Editing a nanobody against ribosomal protein bL17

The target is large ribosomal subunit protein bL17 from an unclassified member of the Elusimicrobiota.

Target sequence: MKTFAGRKLGRPTASRMMMLRNLATSLLQHEKIITTLPRAKELSRYAEKIITAAKGEVPVTARREVSGKVLNRDVQKKLFEVLVPRYSARSGGYTQIVRTGFRTGDSAPMALIRLIP

Starting nanobody, numbered sequentially along the chain: EVQLVESGGGLVQAGGSLRLFCAASGFTISDYNMAWLRQAPGKRREWVAYIFSDGFTLYADSVRDRFTISRDNAKNTVSLQMNSLKPEDTAIYFCAAAKATGSNKVDVEGDLDHWGQGTQVTVSS

Here is the predicted structure of the unmutated complex.
């Protein structure tokens, strides 16, 4: 098992990171996403790190940090031009998770995650 | 005294429409998230529609695209427009309020501080 893939149980780390990058880009773009509760919790931490990094005092460093996490140039532009100013006076807590019940079929706990307006 | 009073319920044919109203007194809804819930005979009470203090709306899957929740902070009222009604929509409909605390975690069925007595909606086939 270890020698076969070099991985433990669950989703591969690379696949999970790509999923998070896609979800974070979508969240920053649309400011709301419906997903499972576990994904919403992980996305919340990841997206808030991105916003915190974008607020960094050194512009070159902030842009470099963000470029690896936000996969769309227009969304990167929105982050620096709209979202950073919106949250300039706030020190964290940029997202809200709303539990909305369970998905039909597999009963997965569902949530909406949104950016604080 | 804090009160939520629902109105607008009644009997309607399948495919018809109703508009429910909820009037709040004793507090201002501007600081609250507001919700409609329903309880059908023999079933658990379930969330139907939720509107945040900032106007953002959410709907249960069973009513999405058929129901519209609205708030009027100036009149201190919340409404629920119900279109394309089905017999399965038959229930007592309750208005409820949750204080908007700024928490980063919200449950659409949790922390409902104030409740109305409910209004009956009956959809006949």
């Amino acid at each position: 098992m270890k020698t076969f893939a070099g991985r433990k149980l669950g989703r591969p780390t690379a696949s999970r990171m790509m999923m998070l990058r896609n979800l974070a880009t979508s969240l920053l773009q649309h400011e709301k996403i419906i997903t499972t509760l576990p994904r919403a919790k992980e996305l919340s931490r990841y997206a808030e790190k991105i916003i915190t990094a974008a607020k960094g005092e050194v512009p070159v460093t902030a842009r470099r940090e963000v470029s690896g996490k936000v996969l769309n140039r227009d969304v990167q532009k929105k982050l620096f031009e709209v979202l950073v100013p919106r949250y300039s006076a706030r020190s964290g807590g940029y997202t809200q998770i709303v539990r909305t019940g369970f998905r039909t079929g597999d009963s997965a706990p569902m949530a909406l995650i949104r950016l604080i307006p | 005294e804090v009160q939520l009073v629902e109105s607008g319920g009644g009997l309607v044919q399948a495919g018809g429409s109703l508009r429910l109203f909820c009037a709040a007194s004793g507090f201002t809804i501007s600081d609250y998230n507001m919700a409609w819930l329903r309880q059908a005979p023999g079933k658990r009470r379930e969330w139907v529609a939720y509107i945040f203090s900032d106007g953002f709306t959410l709907y249960a899957d069973s009513v999405r695209d058929r129901f519209t929740i609205s708030r009027d902070n100036a009149k201190n009222t919340v409404s629920l427009q119900m279109n394309s009604l089905k017999p399965e929509d038959t229930a007592i409909y309750f208005c409820a309020a949750a204080k908007a605390t700024g928490s980063n975690k919200v449950d659409v069925e949790g922390d409902l501080d104030h409740w109305g007595q409910g209004t009956q909606v009956t959809v006949s086939s």

Nothing here has been measured: every structure and every effect of an edit is a computed prediction.

The first mutant changes L to F at position 58, in CDR2, and D to Q at position 107, in CDR3. In the starting design, L58 rests against target V98 and L112, while D107 forms a salt bridge with target R99. The predicted effect is strongly negative, so the starting design remains the incumbent, the best design so far. No reliable binding pose emerges. The ring may crowd its neighbours, or the neutral amide may be a poor partner for the arginine, but the two edits cannot be separated.

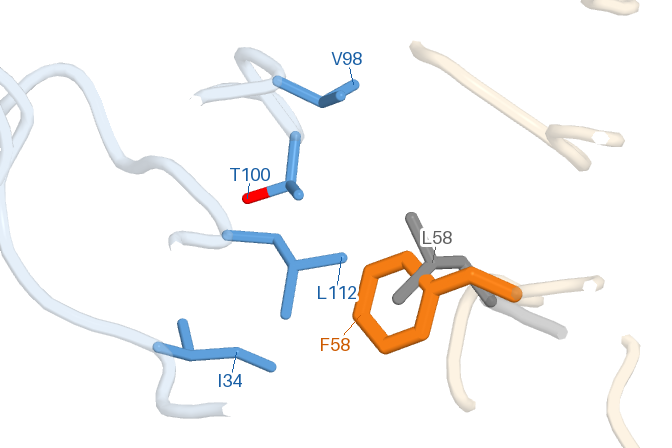
L to F at position 58, with the old side chain in gray, the new one in orange, and target I34, V98, T100 and L112 in blue. Only one of the repeated predictions is pictured each time, with dashes for its possible hydrogen bonds; the text goes by what most predictions agree on, which may be fewer bonds.

The next edit is N to V at position 104, in CDR3, where the asparagine's backbone hydrogen-bonds to the backbone of target I97. The result is a large predicted loss, and the nanobody can no longer be placed with confidence. Valine has the same backbone groups, so the cause presumably lies in its branched, nonpolar side chain, which may fit poorly here or distort the loop.

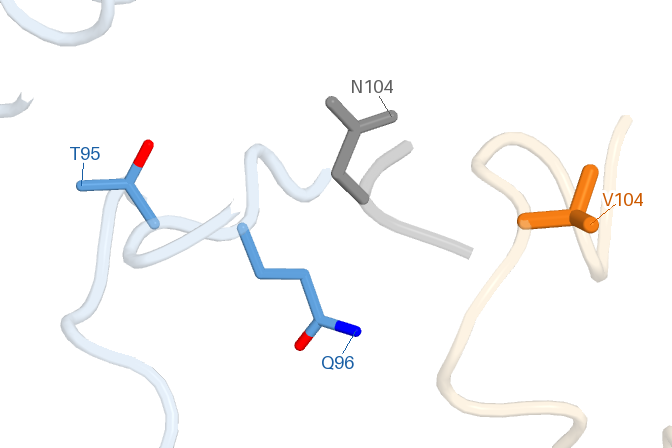
N to V at position 104, overlaid on the earlier pose beside target T95 and Q96.

Another mutant pairs F to V at position 52, in CDR2, with D to K at position 107. F52 lies against target V98 and R114, and D107 pairs with target R99. Together the edits are predicted to destabilize the complex severely, leaving its geometry uncertain. Lysine would put a positive charge beside an arginine, though shrinking the ring at 52 could also contribute.

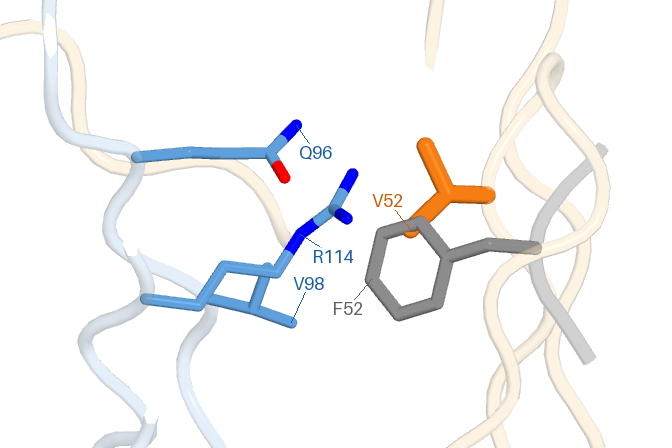
F to V at position 52, with target Q96, V98 and R114.

D to L at position 54, in CDR2, comes together with V to W at position 106, in CDR3. D54 forms a salt bridge with target R114 and touches P117; V106 sits against target Q96 and V98 and makes backbone hydrogen bonds with I97 and R99. The predicted loss is large, with no dependable pose to inspect. Leucine cannot keep the salt bridge, and tryptophan may be too bulky where the backbones meet.

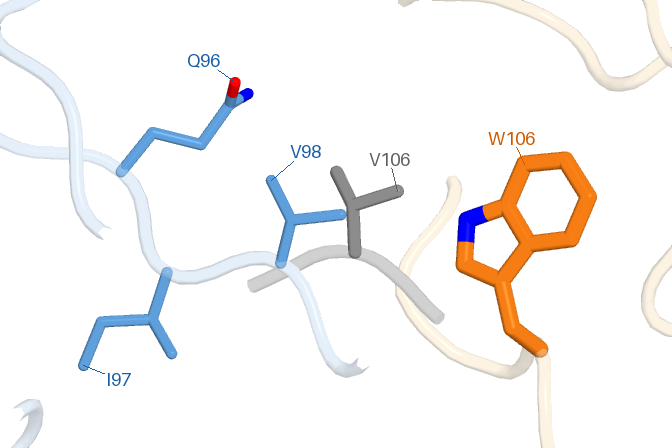
V to W at position 106, overlaid on the earlier pose with target Q96, I97 and V98.

Consider K to P at position 105, in CDR3, where the lysine only grazes target I97. The predicted effect is neutral, and the incumbent stays. Proline lies against target I97 and R99. Binder N104 trades its backbone pairing for other hydrogen bonds to the backbone of target T95 and I97 and contact with Q96, while binder V106 loses touch with target V98. These shifts may roughly cancel.

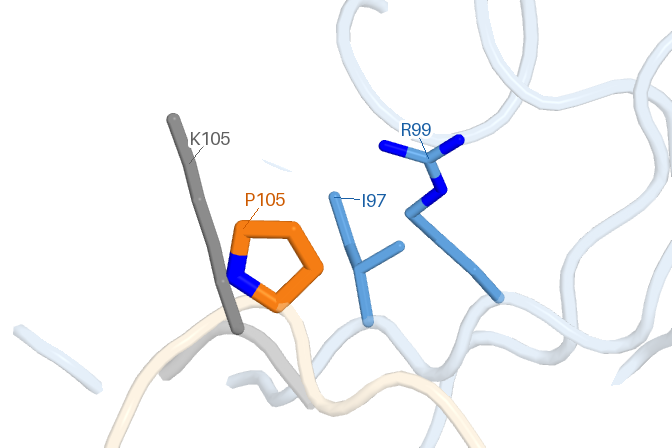
K to P at position 105, with target I97 and R99.

D to W at position 107 replaces the aspartate that lies along target R99 and pairs with its charge. This edit is predicted to destabilize the complex greatly, and no trustworthy pose results. Every mutant that replaces D107 has fared badly, which suggests that the salt bridge matters, although tryptophan's bulk may add to the damage.

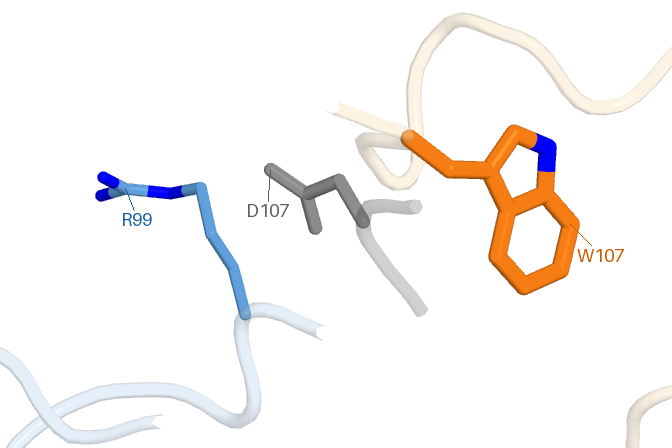
D to W at position 107, overlaid on the earlier pose next to target R99.

The following mutant changes K to E at position 105 and V to I at position 106. K105 hardly reaches target I97, whereas V106 touches target Q96 and V98 and pairs with the target backbone. The predicted effect is positive, and this mutant becomes the incumbent. E105 forms salt bridges with target K41 and R99 and lies against I97 and R99; I106 keeps the backbone bonds and the contact with target V98. Charge complementarity is the likely reason, though this mutant alone cannot assign the credit.

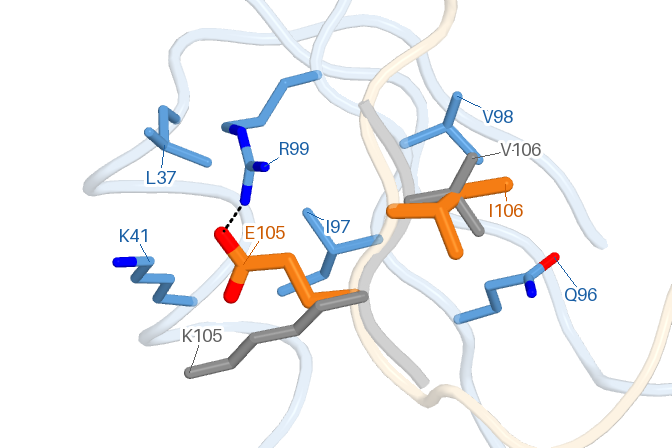
K to E at position 105 and V to I at position 106, with target K41, I97, V98 and R99.

The same sites now take E to W at position 105 and I to N at position 106. E105 bridges target K41 and R99, and I106 covers target V98. A large predicted loss follows, and the binding mode is unresolved. Removing the negative charge and setting a polar amide against a valine could each be costly.

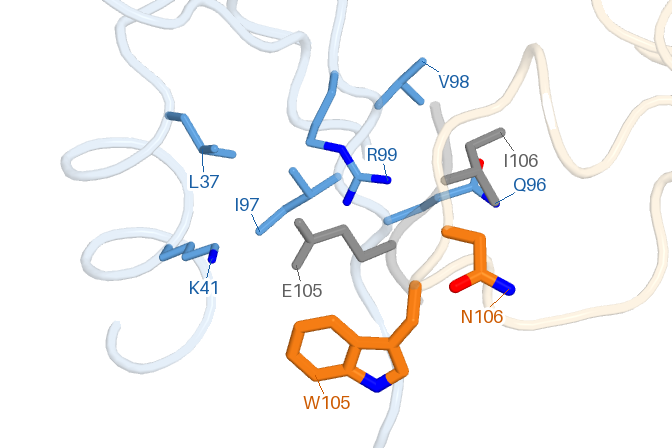
E to W at position 105 and I to N at position 106, overlaid on the earlier pose with target K41, I97, V98 and R99.

L to I at position 58 alters a residue that, in the incumbent, leans on target L112. The prediction is essentially unchanged, and the leucine is retained. Isoleucine makes the same contact, so the exact branching of the side chain seems to matter little here.

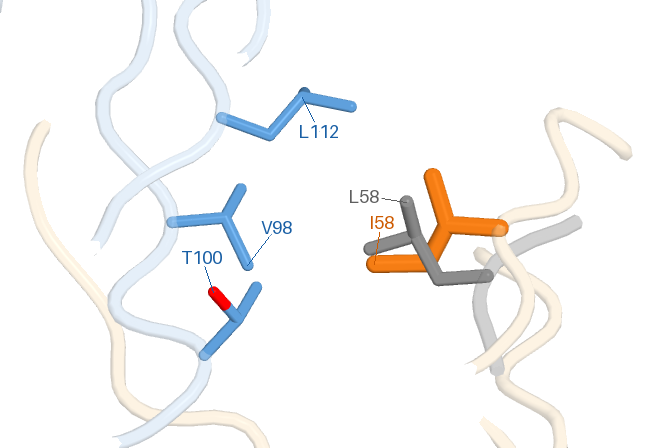
L to I at position 58, with target V98, T100 and L112.

Next come N to R at position 104 and V to I at position 108, both in CDR3. N104 pairs with the backbone of target I97; V108 pairs with that of target R99 and touches T100. The edits are predicted to stabilize the complex, and both pass into the new incumbent. The backbone bonds survive. R104 adds a salt bridge with target E48, contact with G93 and a hydrogen bond to the backbone of T95, while I108 spreads across target V98, R99 and T100. Both larger side chains reach more of the target, and either may account for the gain.

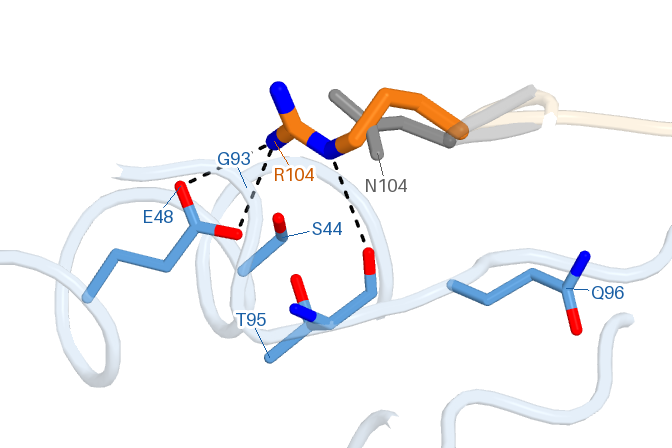
N to R at position 104, with target S44, E48, G93, T95 and Q96.

D to Q at position 54 is combined with I to N at position 108. D54 pairs with target R114 and touches P117, and I108 lies over target V98, R99 and T100. The predicted effect is sharply negative, and no convincing pose is found. Glutamine lacks the charge for a salt bridge and asparagine is poorly suited to nonpolar packing, so both are plausible causes.

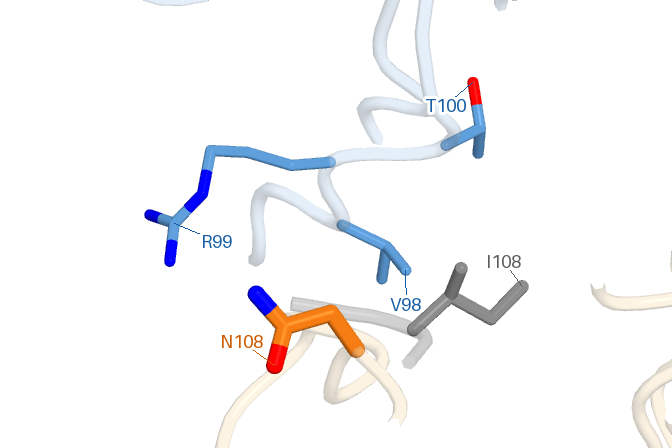
I to N at position 108, overlaid on the earlier pose with target V98, R99 and T100.

A single edit, D to W at position 54, again replaces the partner of target R114 and P117. It brings a predicted loss, though a less drastic one. Tryptophan settles against target K32 and R114, but the salt bridge is gone and binder F52 no longer contacts target R114. Packing apparently does not make up for a negative charge among these basic residues.

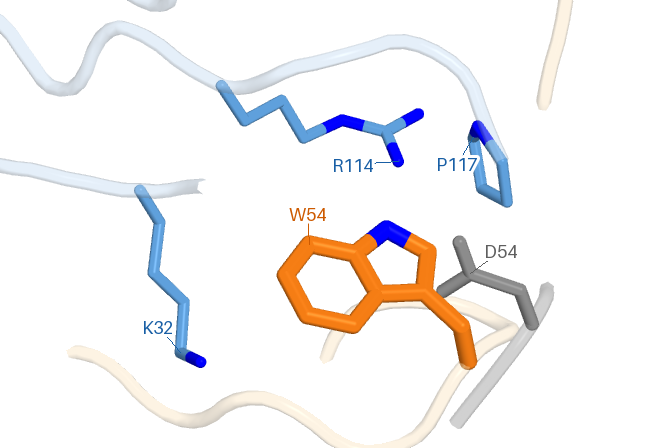
D to W at position 54, with target K32, R114 and P117.

E to K at position 105 and I to V at position 106 restore the starting residues at these sites. In the incumbent, E105 pairs with target K41 and R99, and I106 rests on target V98. The reversal is predicted to destabilize the complex strongly. Lysine merely brushes target I97, while valine keeps the backbone bonds and touches target Q96 and V98. Binder F52 also loses target L112, and binder I108 stops packing against target R99. The missing salt bridges are the likeliest cause.

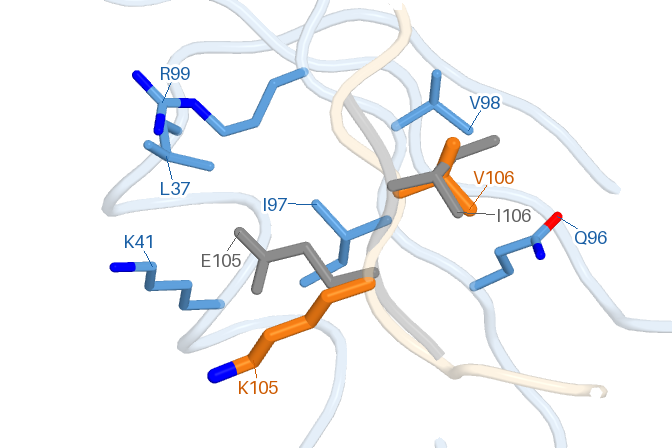
E to K at position 105 and I to V at position 106, with target K41, I97, V98 and R99.

F to L at position 52 replaces a ring that now contacts target V98, L112 and R114. The outcome is a predicted gain, and the mutant takes over as incumbent. Leucine only skims target Q96 and R114. Binder L58 regains target V98, but binder D54 loses target P117 and binder I108 loses its packing against target R99. These contacts do not readily explain the improvement.

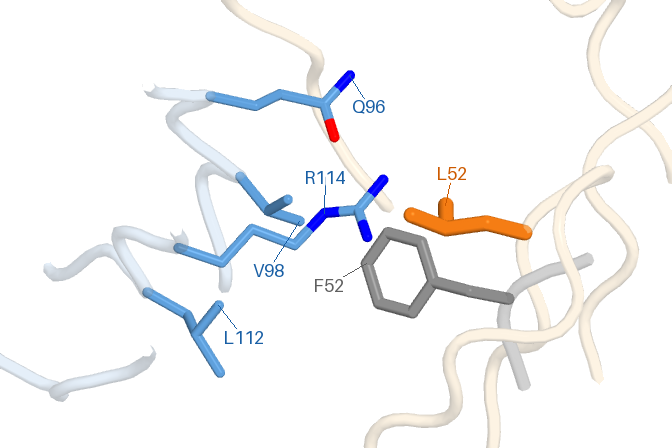
F to L at position 52, with target Q96, V98, L112 and R114.

T to P at position 57 edits a CDR2 residue with no persistent contact with the target. There is no appreciable predicted change, and the edit is not kept. Proline makes no lasting contact either, which probably explains the indifference.

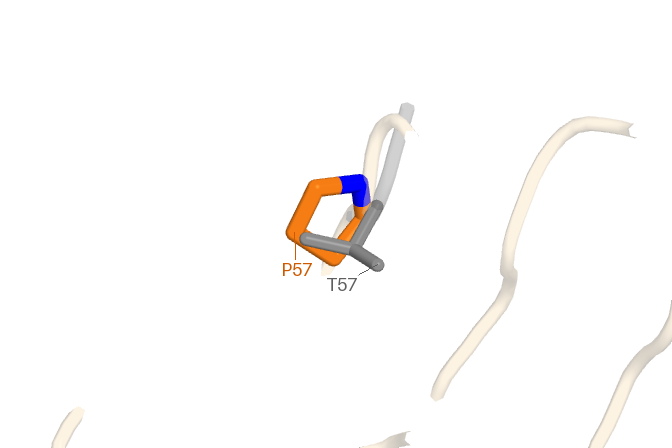
T to P at position 57, with no target residue near enough to draw.

I to V at position 106 is now made alone, at a residue that touches target V98 and hydrogen-bonds to the backbone of I97 and R99. The predicted effect is neutral, so isoleucine stays. Valine gives up the side-chain contact but keeps the backbone bonds, suggesting that the extra methyl group contributes little.

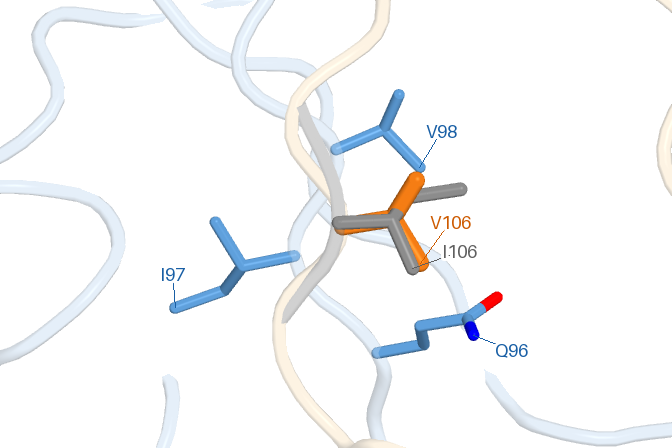
I to V at position 106, with target Q96, I97 and V98.

L to V at position 58 shortens a side chain that spans target V98 and L112. The mutant is predicted to be about level with the incumbent, which is retained. Valine reaches only target L112, and that contact seems to be enough.

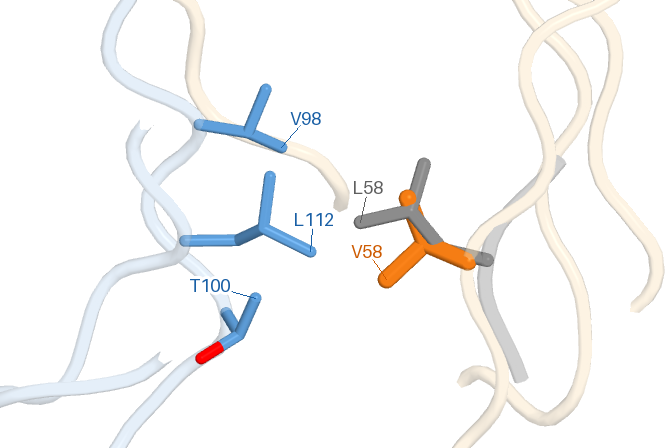
L to V at position 58, with target V98, T100 and L112.

E to K at position 105 and I to V at position 106 are tried again, this time alongside binder L52. As before, E105 bridges target K41 and R99, and I106 lies on target V98. The predicted loss is large. Lysine scarcely touches target I97, whereas valine keeps both the backbone bonds and the contact with target V98. Because the valine edit alone is neutral in this incumbent, the loss points to position 105, probably through the broken salt bridges.

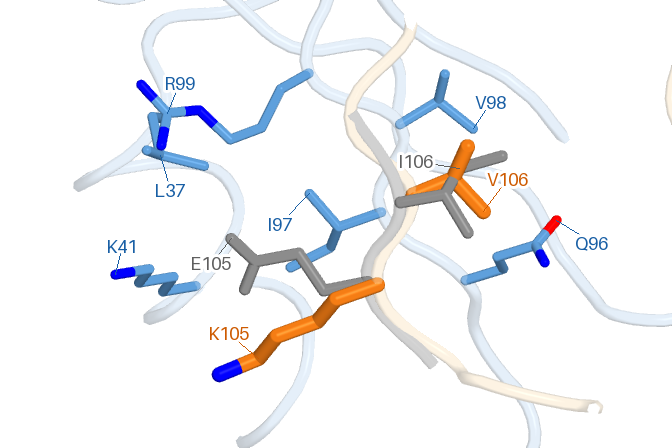
E to K at position 105 and I to V at position 106, beside target K41, I97, V98 and R99.

The best design overall carries F to L at position 52, N to R at 104, K to E at 105, V to I at 106 and V to I at 108. It shows a large predicted gain over the start, and its interface is modelled with confidence.

Final sequence: EVQLVESGGGLVQAGGSLRLFCAASGFTISDYNMAWLRQAPGKRREWVAYILSDGFTLYADSVRDRFTISRDNAKNTVSLQMNSLKPEDTAIYFCAAAKATGSREIDIEGDLDHWGQGTQVTVSS

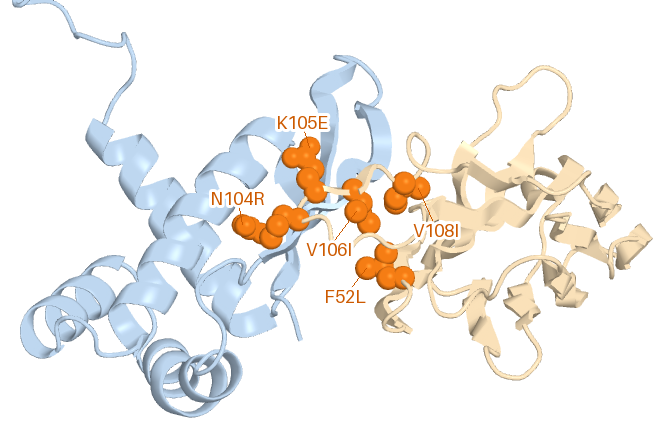
The whole final complex, with the target in pale blue, the binder in pale orange and the side chains that differ from the start as orange spheres.

The predictions favor a binder whose CDR3 runs along the target strand from Q96 to T100, held by backbone hydrogen bonds from binder positions 103, 104, 106 and 108. The side chains should match the surrounding charges. Glutamate at 105, facing target K41 and R99, and aspartate at 107, facing R99, have the clearest support. Arginine at 104 reaches target E48, though its benefit is seen only together with isoleucine at 108. Valine or isoleucine suits position 106, beside target V98.

In CDR2, the predictions favor aspartate at 54 against target R114, leucine over phenylalanine at 52, and leucine, isoleucine or valine at 58 against target L112. Binder F56 covers target K32, L112 and R114, and framework W47 meets target T100, but neither is tested by an edit.

The clearest things to avoid are lysine at 105, valine at 104 and the removal of either aspartate, at 54 or 107. Tryptophan at 105 or 106, asparagine at 106 or 108, valine at 52 and phenylalanine at 58 also accompany large predicted losses, but only in double mutants, so their individual cost is uncertain.